Engineer: The target is a carrier domain-containing protein from Microcystis.

Target sequence: MTPQDPYRIKLNDLIREGISDPAIVLTADLHLEEDLGIDSLDKWELLARIEKEFNISLGWESLQKVDTVRSLYDIVSDALNNL

Starting nanobody, numbered sequentially: QVQLVESGGGLVQAGDSLRLSCAASGRIDDNYLMAWFRQAPGKEREFVAAIIWGGGYTYYADSVRGRFTISKDNAKNTVNLRMNSLKSEDTAIYYCAAVKDGSFLGVRRPEAYDYWGQGTQVTVSS

Folding the sequences together gives this model.
Amino acid sequence: MTPQDPYRIKLNDLIREGISDPAIVLTADLHLEEDLGIDSLDKWELLARIEKEFNISLGWESLQKVDTVRSLYDIVSDALNNL
Amino acid sequence: QVQLVESGGGLVQAGDSLRLSCAASGRIDDNYLMAWFRQAPGKEREFVAAIIWGGGYTYYADSVRGRFTISKDNAKNTVNLRMNSLKSEDTAIYYCAAVKDGSFLGVRRPEAYDYWGQGTQVTVSS
Repeated sequence: MTPQDPYRIKLNDLIREGISDPAIVLTADLHLEEDLGIDSLDKWELLARIEKEFNISLGWESLQKVDTVRSLYDIVSDALNNL
Repeated sequence: QVQLVESGGGLVQAGDSLRLSCAASGRIDDNYLMAWFRQAPGKEREFVAAIIWGGGYTYYADSVRGRFTISKDNAKNTVNLRMNSLKSEDTAIYYCAAVKDGSFLGVRRPEAYDYWGQGTQVTVSS
């Protein structure tokens, strides 16, 4: 596991709470809405849970940037690096 | 400084619709979060709905989801709340609130908002 594995593991757990199909294998290239069924309201709730879990603040632009699982990893990594 | 003034409250029957408006004076830019809260007698102030001025992303309390619609009008510098299928439980003073650079976690919390209107009464009789 890499130094980033604890953050990605926890982030994957939060993403999975929003997935309607539990059989989906979560990979970085999957789109939150088209592939995982995470709509705009679910994205807001997901970002709020991330803020709580990691004790960070994500800017409003995160809603526009969040598209794939990878984009979410990048947003969270950037926020953690700015602490 | 932002000043907020609500309007459109009144007495209606259960099942009716009502539209509230919140006029903002002062500059509202894309980083503002605008929200409606409500407070029934003897209860704490409760989140209803929010809209991010930039992009118009919305968020709703479960109790109003599907019945209420928050929207904005850039030309009038207003935030509106369309309330359909009103119930007696919706009876409250409705407050408009605003904050610049809020958080997703803080959207439901009255403490997260810096600017508040005076409120407008909505009464739903059965």

Analyst: All structures and binding effects here are predicted, not measured.

Engineer: The first candidate combines Tyr57Phe in the binder's CDR2 with Gly102Trp in CDR3. What happens?

Analyst: Tyr57 rests against target Leu63 and Gln64, while Gly102 grazes target Trp60. Predicted affinity is far lower. Both new rings reach Trp60, but binder Leu33 loses it, so the added bulk may disturb the existing fit.

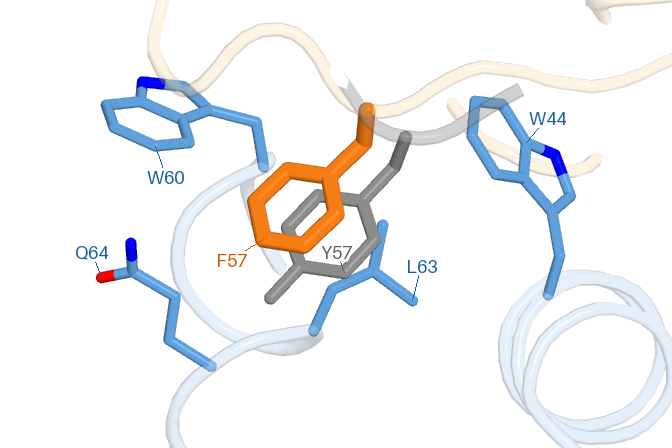
Tyr57Phe near target Trp44, Trp60, Leu63 and Gln64, with old side chains gray, new ones orange and target residues blue. Each close-up shows one of several predicted models, with close polar atoms joined by dashes; the text counts only contacts that most of the models share.

Engineer: What about Tyr57Ile with Leu105Gln?

Analyst: Alongside Tyr57's contacts, CDR3's Leu105 touches target Glu51 and Lys52. This candidate is expected to be a weaker binder. Ile57 trades Gln64 for Trp44, and Gln105 trades Lys52 for Ala48. Either exchange could be responsible.

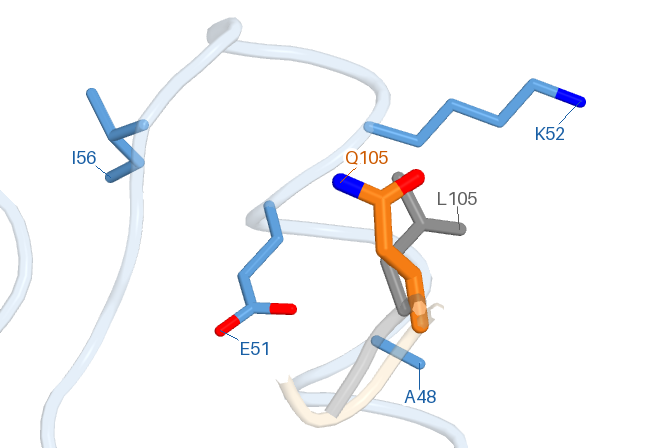
Leu105Gln near target Ala48, Glu51 and Lys52.

Engineer: And Tyr57Phe alone?

Analyst: It removes the hydroxyl from the ring touching target Leu63 and Gln64, and is predicted to be harmless. Both contacts persist. That points to Gly102Trp, alone or in combination, as the first candidate's problem.

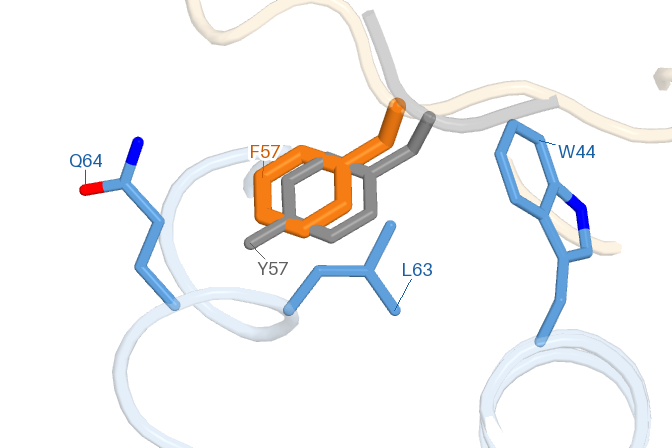
Tyr57Phe near target Trp44, Leu63 and Gln64.

Engineer: What does Val107Thr do in CDR3?

Analyst: Val107 lies against target Trp44. The substitution is predicted to be helpful, and this candidate becomes the parent. Threonine keeps the contact and adds a hydrogen bond to Trp44, probably because it offers a hydroxyl in nearly the same shape.

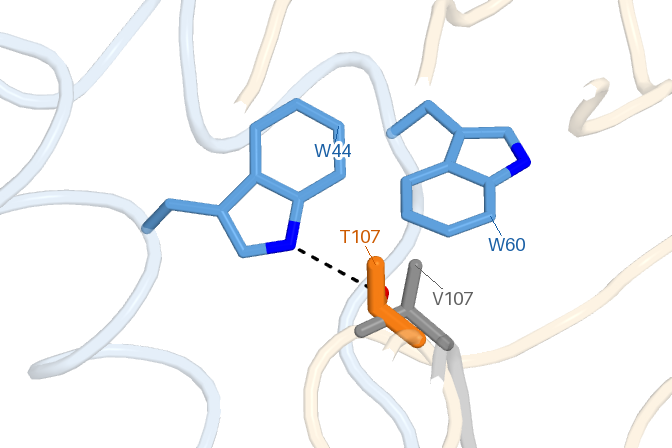
Val107Thr beside target Trp44 and Trp60.

Engineer: How do Ile52Tyr and Thr58Pro fare in CDR2?

Analyst: Ile52 contacts target Trp44 and Trp60, while Thr58 only brushes Trp44. Predicted affinity is higher, so both carry forward. Tyr52 meets both tryptophans, and Trp60 gains contact with binder Tyr57 and a backbone hydrogen bond with Asp30, while losing Leu33. Aromatic packing or stiffening by proline could explain the gain.

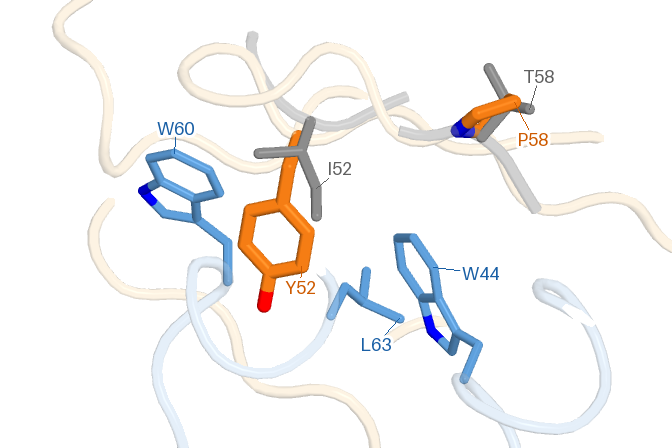
Ile52Tyr and Thr58Pro with target Trp44, Trp60 and Leu63.

Engineer: Next, Tyr52Phe with Phe104Arg?

Analyst: Tyr52 touches both target tryptophans. CDR3's Phe104 nestles among target Trp44, Leu47, Ala48, Glu51, Leu58, Gly59 and Leu63. A far weaker binder is expected, and no reliable placement emerges. Putting a charge in that largely hydrophobic pocket is the likelier cause, though the substitutions are not separated.

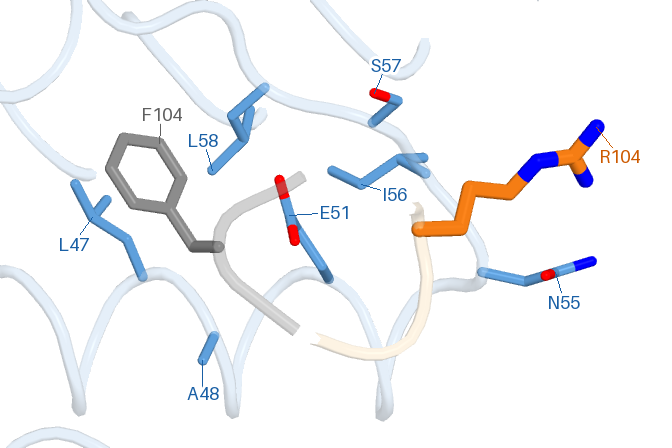
Phe104Arg laid onto the parent's pose, near target Leu47, Ala48, Glu51 and Leu58.

Engineer: Suppose Tyr52Ile is paired with Ser103Thr?

Analyst: That restores the original residue against the tryptophans and changes a CDR3 serine skimming target Glu51 and Ser57. Predicted affinity is about the same, and the parent stays. Ile52 still touches both rings, and Thr103 remains peripheral. Tyrosine therefore seems dispensable here, unless threonine compensates.

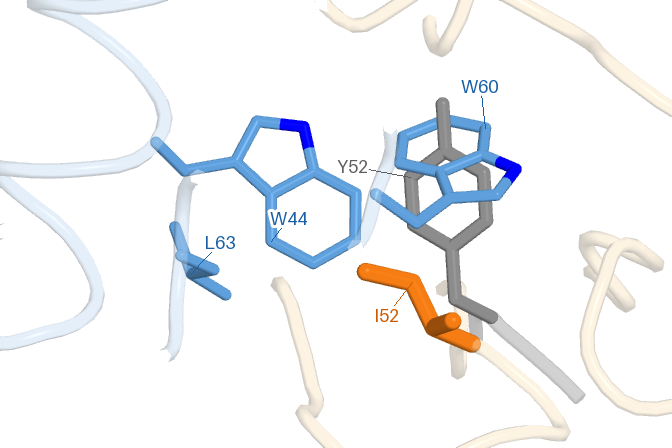
Tyr52Ile with target Trp44, Trp60 and Leu63.

Engineer: What about Tyr52Leu and Tyr59Asp?

Analyst: Besides Tyr52's tryptophan contacts, CDR2's Tyr59 leans on target Trp44 and Glu45, hydrogen bonding to the latter. The pair is predicted to be very harmful. The binder shifts, Leu52 keeps only Trp60, and Asp59 makes no lasting contact. Aspartate lacks the ring and may be repelled by Glu45.

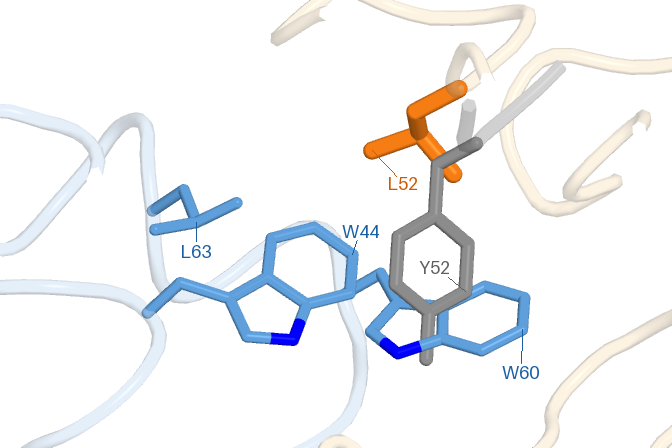
Tyr52Leu with target Trp44, Trp60 and Leu63.

Engineer: And Gly54Arg with Ser103Tyr?

Analyst: CDR2's Gly54 grazes target Trp60, and Ser103 skims Glu51 and Ser57. Predicted affinity is much lower. Arg54 reaches target Gln64 and Tyr103 adds little, while binder Asp30 loses its backbone bond to Trp60 and framework Arg65 its salt bridge with target Asp39. The larger residues may nudge the binder out of position.

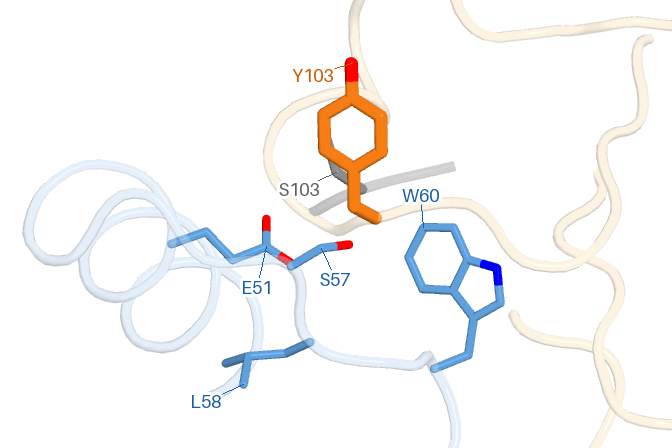
Ser103Tyr near target Glu51, Ser57, Leu58 and Trp60.

Engineer: What does Phe104Gln do by itself?

Analyst: It replaces the ring in the pocket lined by target Trp44, Leu47, Leu58 and Leu63. The candidate is expected to be a far weaker binder, with no dependable pose. A flexible, polar amide probably cannot replace that hydrophobic packing.

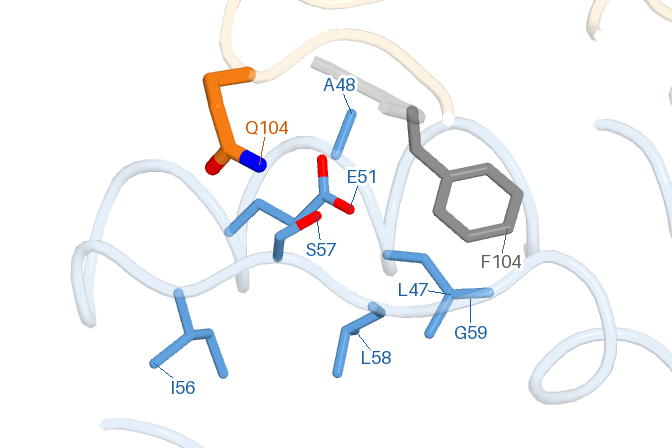
Phe104Gln laid onto the parent's pose, near target Leu47, Ala48, Glu51 and Leu58.

Engineer: How about Gly55Phe in CDR2?

Analyst: Gly55 makes only light contact with target Trp60. The substitution is predicted to be harmful. Phe55 reaches Trp60, Leu63 and Gln64, but binder Tyr57 loses Trp60 and Gln64. The ring seems to compete with its neighbor, and the loop may need glycine's backbone freedom.

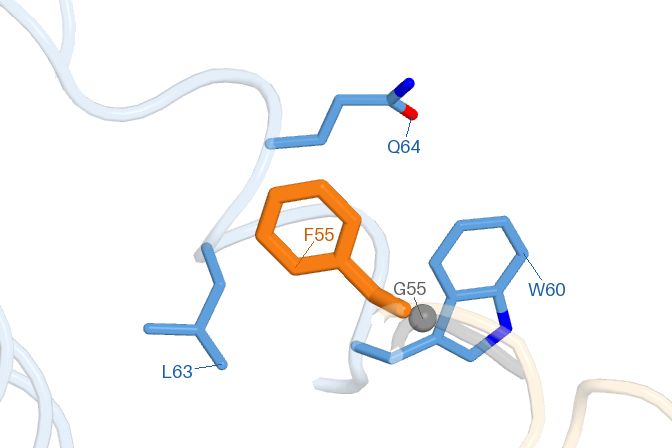
Gly55Phe against target Trp60, Leu63 and Gln64.

Engineer: What happens with Asn31Ala and Tyr57Lys?

Analyst: CDR1's Asn31 just brushes target Trp60, while Tyr57 covers Trp60, Leu63 and Gln64. A stronger binder is expected, and it becomes the parent. Lys57 contacts target Ser40 instead, Tyr52 gains target Gly59 and Leu63, and binder Asp30 exchanges its backbone bond to Trp60 for packing. Removing Tyr57's ring may let Tyr52 settle in, but Ala31 could contribute too.

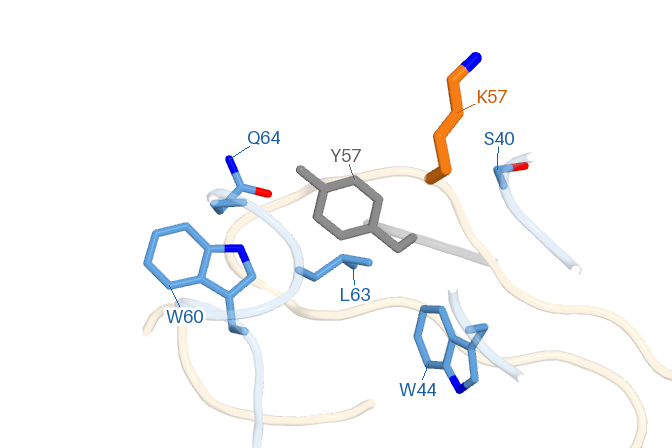
Tyr57Lys with target Ser40, Trp44, Trp60, Leu63 and Gln64.

Engineer: And Tyr59Trp with Leu105Met?

Analyst: Tyr59 touches target Leu41, Trp44 and Glu45, with a hydrogen bond to Glu45. Leu105 lies along target Ala48, Glu51 and Lys52. Predicted affinity is far lower, and the binder's placement becomes uncertain. Losing tyrosine's hydroxyl or leucine's branched shape might be responsible.

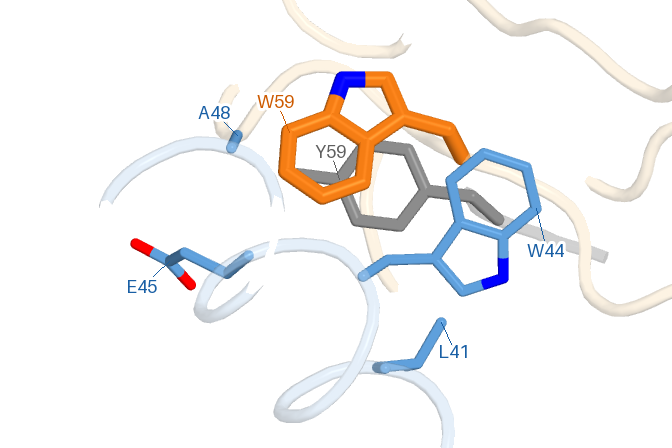
Tyr59Trp near target Leu41, Trp44, Glu45 and Ala48.

Engineer: What about Leu33Ile with Gly56Gln?

Analyst: CDR1's Leu33 presses against target Trp44, and CDR2's Gly56 grazes target Gln64. Together they are predicted to be very harmful. Neither new residue holds a contact, and binder Gly55 loses the backbone hydrogen bond it makes to Trp60 in the parent. Isoleucine's different branching may spoil packing, or glutamine may reshape the loop.

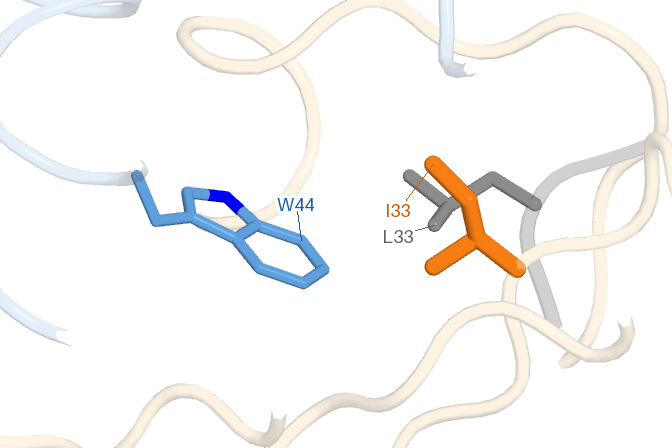
Leu33Ile beside target Trp44.

Engineer: How do Gly54Val and Phe104Trp fare?

Analyst: Gly54 sits at the edge of target Trp60, and Phe104 fills the hydrophobic pocket. This is expected to be a much weaker binder, without a trustworthy pose. Tryptophan may be too large for the pocket, or valine may strain the glycine-rich turn.

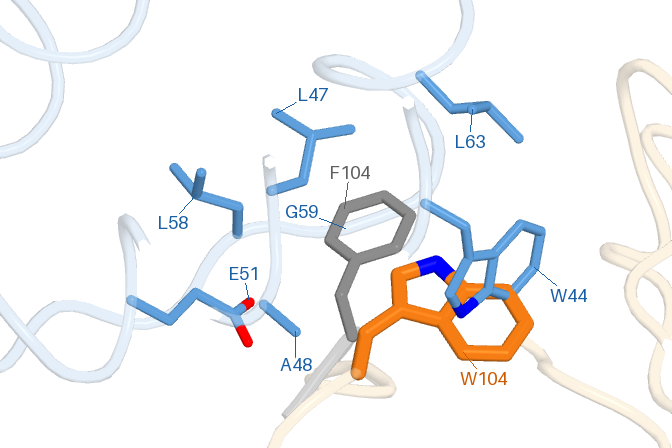
Phe104Trp laid onto the parent's pose, among target Trp44, Leu47, Leu58 and Leu63.

Engineer: And Gly55Leu?

Analyst: Gly55's backbone hydrogen bonds to target Trp60. With leucine there, predicted affinity is far lower. Leu55 touches Trp60, Leu63 and Gln64, but Tyr52 loses Gly59 and Leu63, and Lys57 loses Ser40. As with phenylalanine, the side chain seems to displace its neighbors.

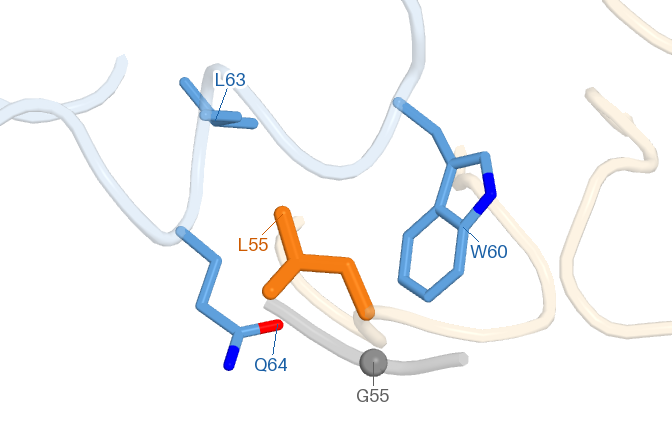
Gly55Leu against target Trp60, Leu63 and Gln64.

Engineer: What if Gly55Leu comes with Pro58Tyr?

Analyst: Gly55 supplies that backbone bond, while Pro58 only skims target Leu41 and Trp44. The combination is predicted to be very harmful. Leu55 touches only Gln64, Tyr58 grazes Trp60, and Tyr52 again loses Gly59 and Leu63. Gly55Leu alone could account for the outcome.

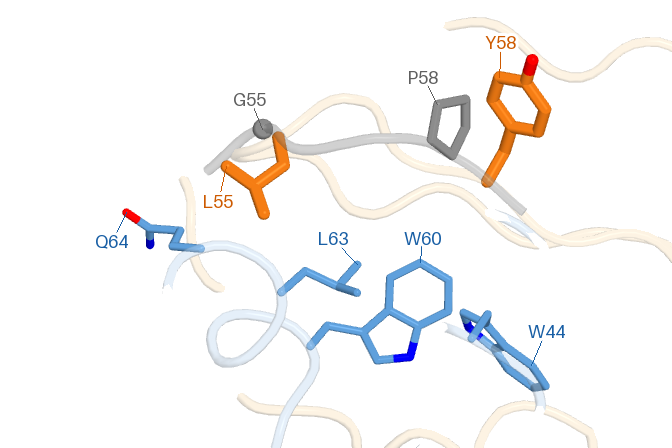
Gly55Leu and Pro58Tyr with target Trp44, Trp60, Leu63 and Gln64.

Engineer: Which design is best overall?

Analyst: The one carrying Asn31Ala, Ile52Tyr, Tyr57Lys, Thr58Pro and Val107Thr. Its predicted affinity is far higher than the starting design's, and its interface is modelled with confidence.

Final sequence: QVQLVESGGGLVQAGDSLRLSCAASGRIDDAYLMAWFRQAPGKEREFVAAIYWGGGKPYYADSVRGRFTISKDNAKNTVNLRMNSLKSEDTAIYYCAAVKDGSFLGTRRPEAYDYWGQGTQVTVSS

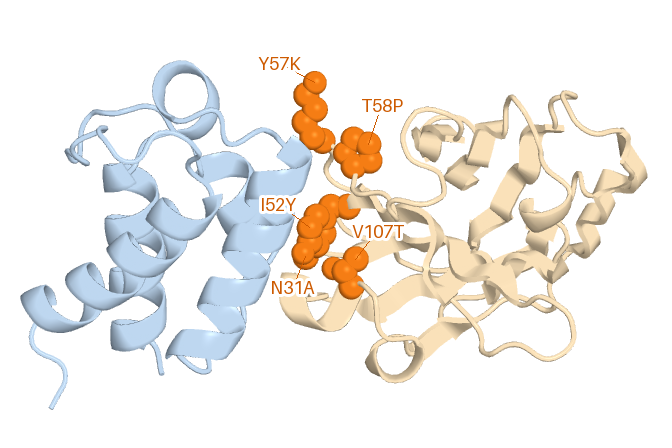
The whole final complex, with the target pale blue, the binder pale orange and side chains that differ from the start as orange spheres.

Engineer: What does this target want from a binder?

Analyst: The predictions favor phenylalanine at binder position 104, filling the hydrophobic pocket, with the backbones of Phe104 and Leu105 hydrogen bonded to target Glu51. Around target Trp44 and Trp60, they favor Leu33, tyrosine or isoleucine at 52, and a small hydrogen bonding residue, threonine, at 107. Binder Tyr59 supplies a ring and a hydrogen bond to target Glu45, while Arg65 pairs with target Asp39. Position 57 need not be aromatic: lysine is favored together with Ala31.

The predictions argue against a polar side chain at 104 and bulk at 55. Less certainly, since these changes come in pairs, they discourage replacing Tyr59 or the glycines at 54, 56 and 102. Extra contacts appear to be of little value when they dislodge those already in place.